Reading the interface of a minibinder against a Legionella protein

The surface this minibinder covers is built from strands, neighboring helices and a few loops, with hydrophobic side chains lying among charged ones. It belongs to an Xcc1710-like domain-containing protein from Legionella. All structures and binding outcomes here are computed predictions, not measurements.

The target sequence, which may be one domain of the protein: MQINLEAHDPYAVEAYSDTAIQINATLYTQSLVVSTHELISEWPVRRIEELSDNTLASLLKHQPEIILIGHGVTGQFAPPAIYQQLTAQRMALECMSIGAACRTYNVLLSEGRRVVLGIIL

The starting binder, 91 residues long: GKTFTEKFGEKFREEGLEGAIEVRKEYGMIDPEERRERNIKNFVTDVAGLLALLVEDISPEEIEESAEKYLEEKYPERAEEAKKFIELKFQ

The predicted pose of the binder on its target:
């Protein structure tokens, strides 16, 4: 578990690993979505390739500018059609390692950007 | 002081993808023990995608071109393979 020293906001990621995420002193071991608006602790996504309109809805609920997805499977990407759709709407979707996603989320959150983080565990 | 987003865009304009990568390192967004050699296409694609997300005045075409140039210069033996992933990112 790695501690993030930049976590000032109650919705920031405090610690992370390949199997768990700590937010607001609570440890989560299932896929989740978090932003300043809410935390959804039972996000039904097991692989980034499964991302679809239904599961994307949880990420888009509060009209973010930036969507970050952290996952642990090297070489997998969201479906190309989803990238194209969001780019056309000036929303950005980025898929990265869990650690990179958490750190990027914390920085963007601290800058007041409308960012949502999805973690696939 | 300047935000991450401002520095990120400015360094990209000045130095291309290399400059953008350096800003991410400054902010701790890249692991110090680099996975670049084993996963270069994901690494470059992640940086390029974040630029497209955050910086308003840079076109997808400019980002794609800079990413391809970076790959050719830094990882020429893998450039063909990695360019394919960048094309998918920006389709």
């Amino acid at each position: 578990m790695q501690i993030n020293l930049e976590a000032h906001d109650p919705y920031a990621v405090e610690a992370y690993s390949d199997t768990a995420i700590q937010i607001n002193a609570t440890l989560y071991t299932q896929s989740l979505v978090v932003s300043t608006h809410e935390l959804i602790s039972e996000w039904p996504v097991r692989r980034i390739e499964e991302l679809s309109d239904n599961t994307l809805a949880s990420l888009l609920k509060h009209q973010p500018e930036i969507i970050l997805i952290g996952h642990g499977v090297t070489g997998q990407f969201a479906p190309p059609a989803i990238y194209q759709q969001l780019t056309a709407q000036r929303m950005a979707l980025e898929c990265m390692s869990i650690g990179a996603a958490c750190r990027t989320y914390n920085v963007l959150l601290s800058e007041g950007r409308r960012v949502v983080l999805g973690i696939i565990l | 002081g300047k935000t991450f987003t401002e520095k990120f865009g400015e360094k990209f304009r000045e130095e291309g993808l290399e400059g953008a990568i350096e800003v991410r390192k400054e902010y701790g967004m890249i692991d110090p023990e680099e996975r670049r050699e084993r996963n270069i296409k994901n690494f470059v694609t992640d940086v390029a995608g974040l630029l497209a997300l955050l910086v308003e005045d840079i076109s997808p075409e400019e980002i794609e071109e800079s990413a391809e140039k970076y790959l050719e210069e830094k990882y020429p033996e893998r450039a063909e393979e990695a360019k394919k992933f960048i094309e998918l990112k920006f389709q």

At the start, binder residues 3 to 5 meet the target's Val107 and Glu111, and residues 27 to 29 lie along the same target helix. The binder's third helix covers the strands, while its fifth reaches the target's Phe77 and Glu94. Each variant makes one mutation in the parent sequence, meaning the best design so far, and is compared with it.

After mutating leucine 53 to phenylalanine, the binder is predicted to bind about as before. Leu53, in the third helix, rests against the target's Ile66, Ala92 and Glu94, whereas the ring keeps only Ala92. New hydrogen bonds elsewhere, to the target's Gly75, Ser97 and Thr104, may offset the lost packing. The parent sequence stays.

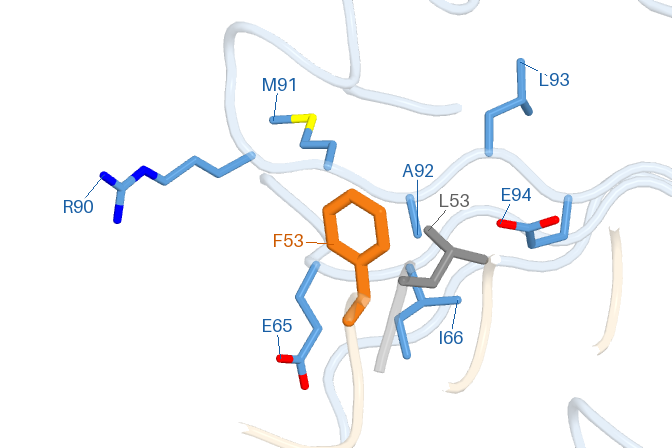
Leucine 53 to phenylalanine near the target's Ile66, Ala92 and Glu94, with the old side chain gray, the new one orange and target residues blue. Only one of the repeated predictions is pictured each time, with dashes for its possible hydrogen bonds; a bond that most other predictions lack is treated as absent in the text.

Changing aspartate 46 to threonine raises the binder's predicted affinity by a large margin. This third-helix position trades contact with the target's Met96 for contact with Glu94. The binder's Leu50 also settles against Glu94, and its Asp31 against the target's Ser97. A plausible reason is that a neutral threonine can sit beside a glutamate that would repel an aspartate. Thr46 is carried forward.

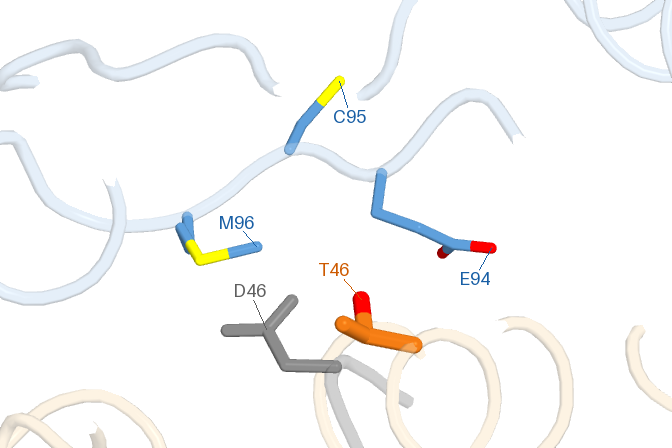
Aspartate 46 to threonine, beside the target's Glu94, Cys95 and Met96.

Mutating leucine 53 to lysine makes the binder bind better in the prediction. Lysine keeps the leucine's contacts with the target's Ile66 and Ala92, reaches Glu65, and hydrogen bonds to the backbone of Arg90. The binder's Lys89 also gains a hydrogen bond to the target's Leu93 backbone. Lysine seems to suit position 53 because its carbon chain can pack while its charged tip finds polar partners, which neither leucine nor phenylalanine can do. Lys53 is kept.

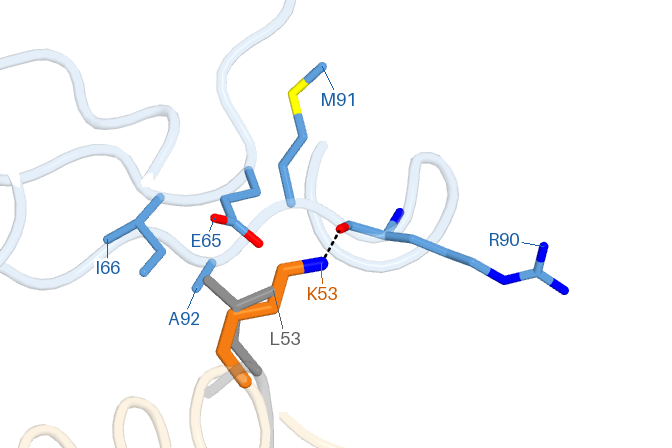
Leucine 53 to lysine, among the target's Glu65, Ile66, Arg90 and Ala92.

Arginine 38 to glutamate leaves the modelled hold on the target about as it was. Neither side chain at this third-helix position makes a lasting contact with the target, which may be why reversing the charge matters so little. The binder's Glu33 picks up the target's Thr74, but the mutation is not kept.

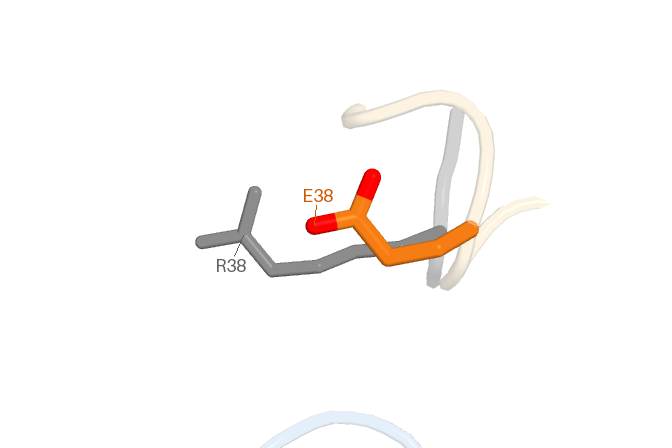
Arginine 38 to glutamate, with no target residue near enough to draw.

Introduced into the fifth helix, lysine 89 to valine compromises the predicted affinity. Lys89 forms a salt bridge with the target's Glu94 and a hydrogen bond to the backbone of Leu93. Valine, short and uncharged, can do neither and only grazes the target's Thr87. The binder's Lys53 also swaps the target's Glu65 for Met91. Lys89 stays.

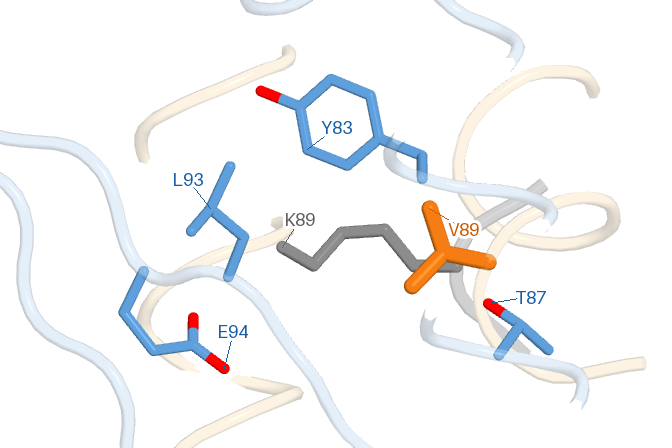
Lysine 89 to valine, with the target's Tyr83, Thr87, Leu93 and Glu94.

Threonine 3 to lysine is predicted to be affinity-neutral. Both residues, in the binder's opening loop, lie against the target's Glu111. No salt bridge appears, a reminder that neighboring opposite charges do not always pair up. The parent sequence keeps Thr3.

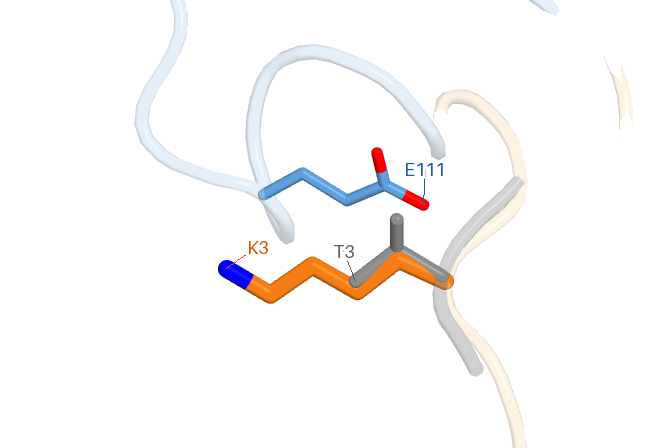
Threonine 3 to lysine, next to the target's Glu111.

After phenylalanine 85 is changed to tryptophan, the binder is expected to bind much as before. This fifth-helix ring already touches the target's Phe77 and Tyr83, and the larger one adds Pro80. The extra contact brings no clear benefit, so Phe85 remains.

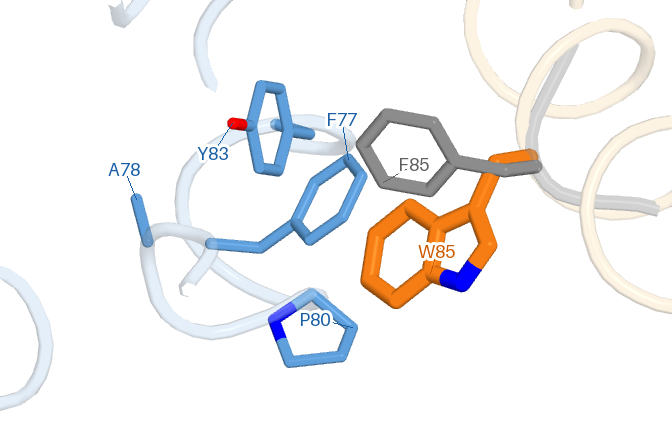
Phenylalanine 85 to tryptophan, near the target's Phe77, Pro80 and Tyr83.

Changing lysine 89 to asparagine sharply lowers the computed affinity. The links to the target's Glu94 and Leu93 disappear, leaving only glancing contact with Tyr83 and Thr87. The binder's Lys41 and Phe85 also lose the target's Phe77. Polarity alone appears insufficient here, since asparagine lacks both the reach and the charge of lysine. The variant is dropped.

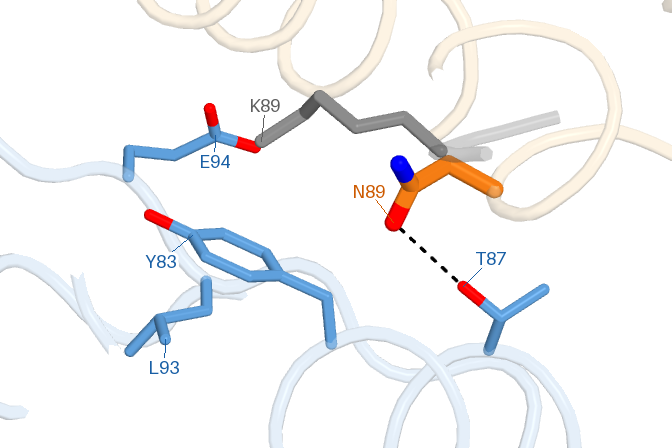
Lysine 89 to asparagine, with the target's Tyr83, Thr87, Leu93 and Glu94.

Mutating lysine 89 to glycine makes the binder bind worse in the model. With no side chain, the position loses its salt bridge and hydrogen bond and has no stable contact with the target. Glycine also tends to loosen helices, but the loss it shares with valine and asparagine is the simpler explanation. The parent sequence is unchanged.

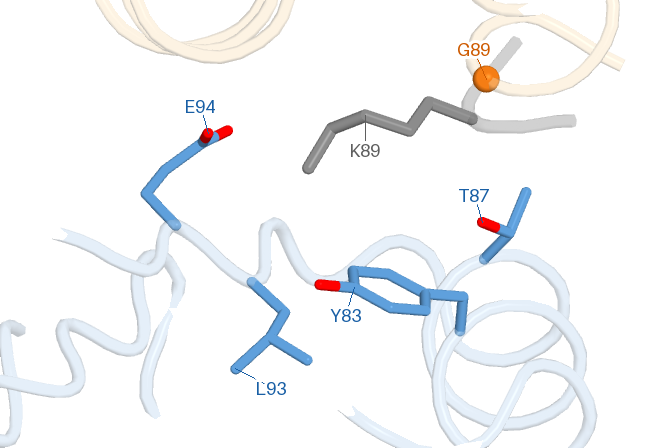
Lysine 89 to glycine, with the target's Tyr83, Thr87, Leu93 and Glu94.

Arginine 24 to threonine leaves the predicted hold looser than that of the parent sequence. Arg24, in the second helix, only brushes the target's Met96 and Thr104, and threonine makes no steady contact. Yet the whole binder shifts: its Gly28, Met29 and Glu34 engage the target's Arg103, while contacts with the target's Val107, Ser97 and Met96 are lost. Arg24 may help set how the binder sits, and it is retained.

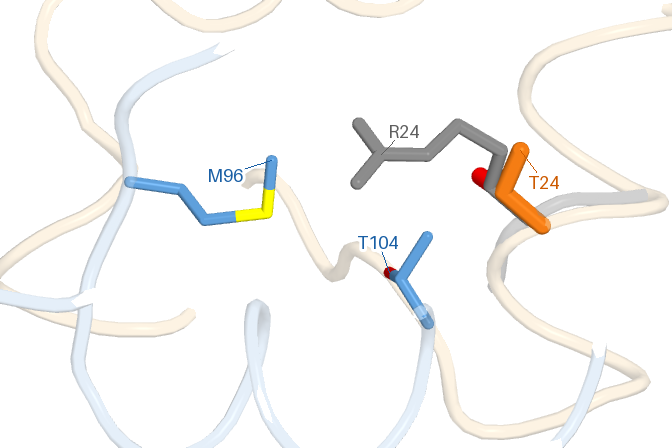
Arginine 24 to threonine, near the target's Met96 and Thr104.

Introduced into the binder, phenylalanine 85 to asparagine roughly conserves the predicted affinity. Asparagine gives up the ring's packing against the target's Phe77 and Tyr83. Together with the tryptophan variant, this suggests that position 85 contributes less than its contacts imply. The mutation is not carried forward.

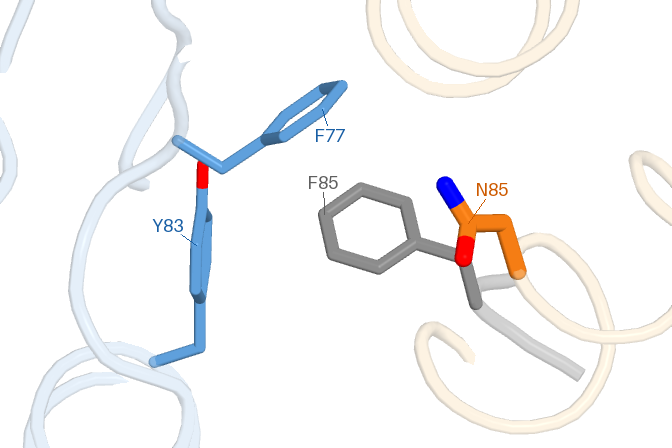
Phenylalanine 85 to asparagine, near the target's Phe77 and Tyr83.

Alanine 52 to lysine is computed to be affinity-enhancing. Neither residue at this third-helix position keeps in contact with the target, though the binder's Lys89 now leans on the target's Tyr83. The contacts do not really explain the gain. Lys52 joins the parent sequence.

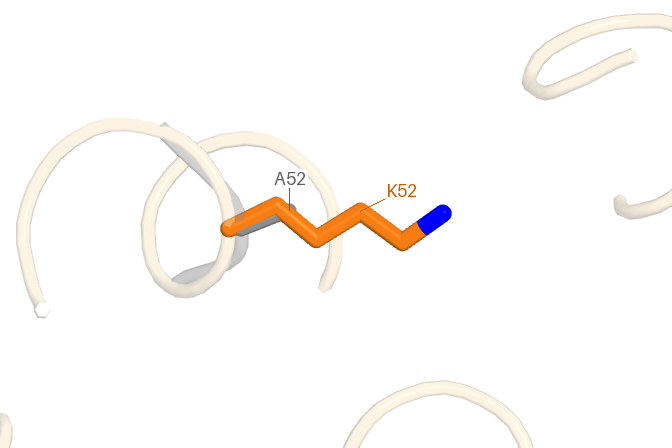
Alanine 52 to lysine, with no target residue within drawing range.

After lysine 89 is changed to valine in this new parent sequence, the binder is predicted to bind far more loosely. Valine still touches the target's Tyr83, but the salt bridge to Glu94 and the hydrogen bonds to Thr87 and Leu93 are gone. The backbone of the binder's Lys53 also releases the target's Arg113. Packing alone apparently cannot replace the polar links, and Lys89 stays.

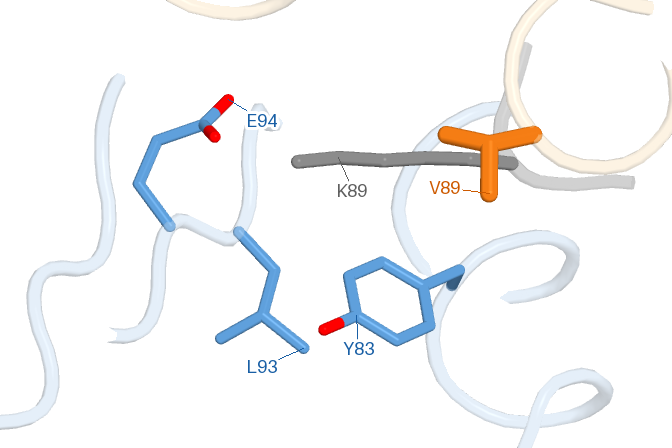
Lysine 89 to valine, beside the target's Tyr83, Leu93 and Glu94.

Changing arginine 38 to glutamate, now with Lys52 present, keeps the expected affinity about level. Arginine skims the target's Gly75, and glutamate has no persistent contact, so there seems little to lose. The parent sequence stands.

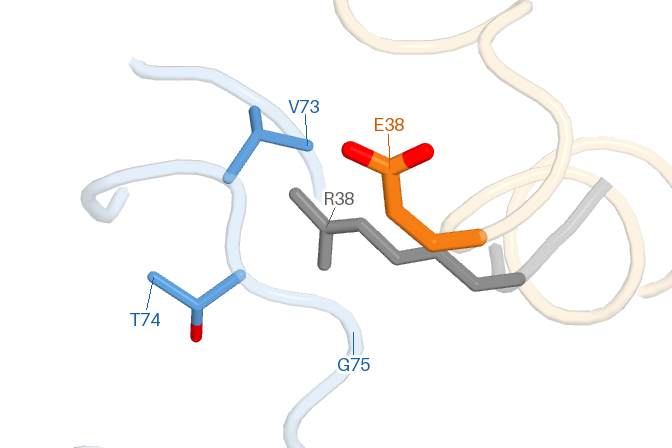
Arginine 38 to glutamate, near the target's Val73, Thr74 and Gly75.

Mutating phenylalanine 4 to leucine is predicted to make the binder bind far worse. This first-helix position still touches the target's Val107, and its backbone still hydrogen bonds to Glu111. However, the binder's neighboring Thr5 loses its backbone and side-chain hydrogen bonds to that glutamate. The ring may seat the start of the helix in a way the smaller leucine cannot. Phe4 is retained.

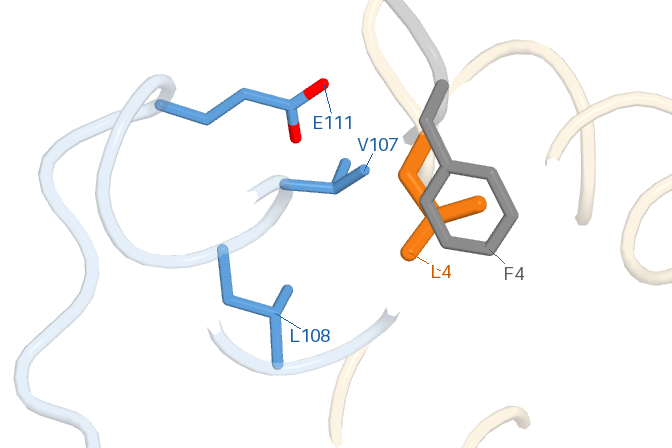
Phenylalanine 4 to leucine, with the target's Val107, Leu108 and Glu111.

Phenylalanine 4 to serine leaves the modelled hold much looser. Serine adds its own hydrogen bond to the target's Glu111 but gives up Val107, and the binder's Thr5 again loses its bonds to Glu111. A hydrophobic and a polar replacement thus share a defect, which points to the size and shape of the ring. The variant is set aside.

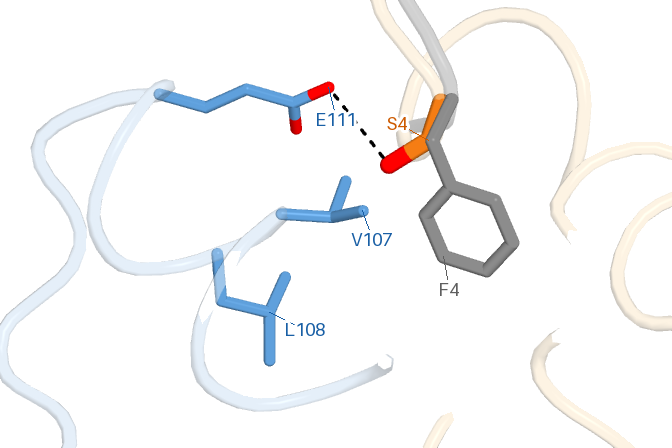
Phenylalanine 4 to serine, with the target's Val107, Leu108 and Glu111.

Introduced into the third helix, lysine 41 to proline improves the predicted affinity. Both residues rest on the target's Phe77. Nearby, the binder's Glu33, Glu34 and Asn39 gather on the target's Thr74, at the cost of Glu34's packing on the target's Met96 and Ser97 and Asn39's hydrogen bond to its Gly75. Proline often disrupts helices, but this early in one its rigidity may help reposition the preceding loop. Pro41 is carried forward.

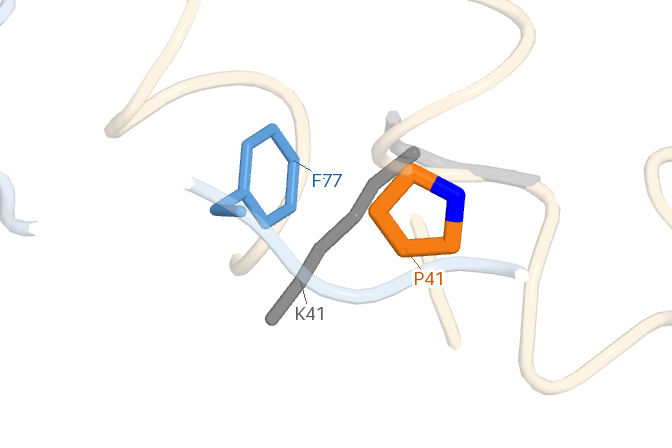
Lysine 41 to proline, beside the target's Phe77.

Glutamate 81 to arginine is affinity-neutral in the prediction. Glu81, in the fifth helix, hardly reaches the target's Phe77, while the longer arginine lies against it. Arginine often pairs well with aromatic rings, but here it brings no clear gain and is not kept.

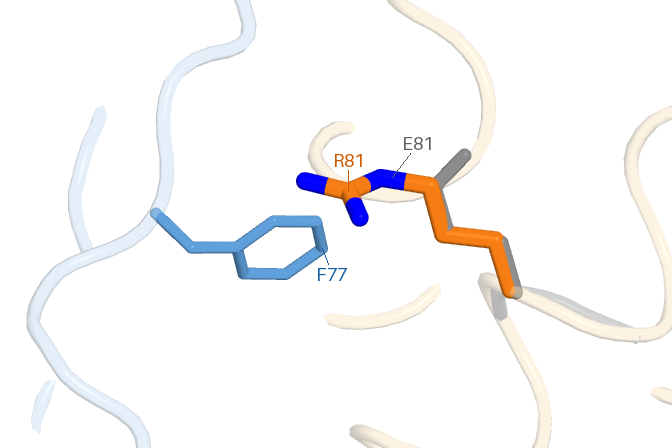
Glutamate 81 to arginine, beside the target's Phe77.

The best design overall combines aspartate 46 to threonine, leucine 53 to lysine, alanine 52 to lysine and lysine 41 to proline. It is predicted to bind far better than the start, and its interface is modelled with confidence.

Its sequence: GKTFTEKFGEKFREEGLEGAIEVRKEYGMIDPEERRERNIPNFVTTVAGLLKKLVEDISPEEIEESAEKYLEEKYPERAEEAKKFIELKFQ

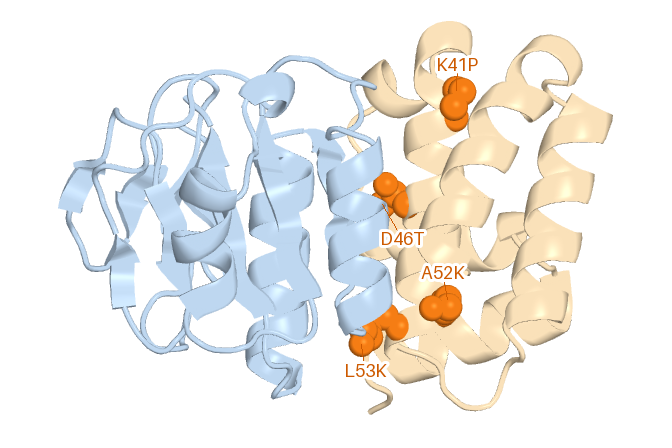
The whole final complex, with the target pale blue, the binder pale orange and the side chains that differ from the start as orange spheres.

Against this target, the predictions favor a binder that caters to Glu94 and Glu111. Near the target's Glu94, they prefer a long, positive lysine at binder position 89 and a neutral threonine over aspartate at 46. At the target's Glu111, they favor hydrogen bonds from the binder's Thr5, with the aromatic Phe4 seated on the target's Val107 and Leu108. Lysine suits position 53, where hydrophobic and polar target surfaces meet. Proline at 41 and lysine at 52 are also favored, perhaps for indirect reasons.

The predictions argue against short, uncharged residues at binder position 89, smaller side chains at 4, and threonine in place of Arg24, despite that arginine's light contact. Positions 3, 38, 81 and 85 tolerate the mutations tried, and extra contact from 81 or 85 brings no clear gain in predicted affinity.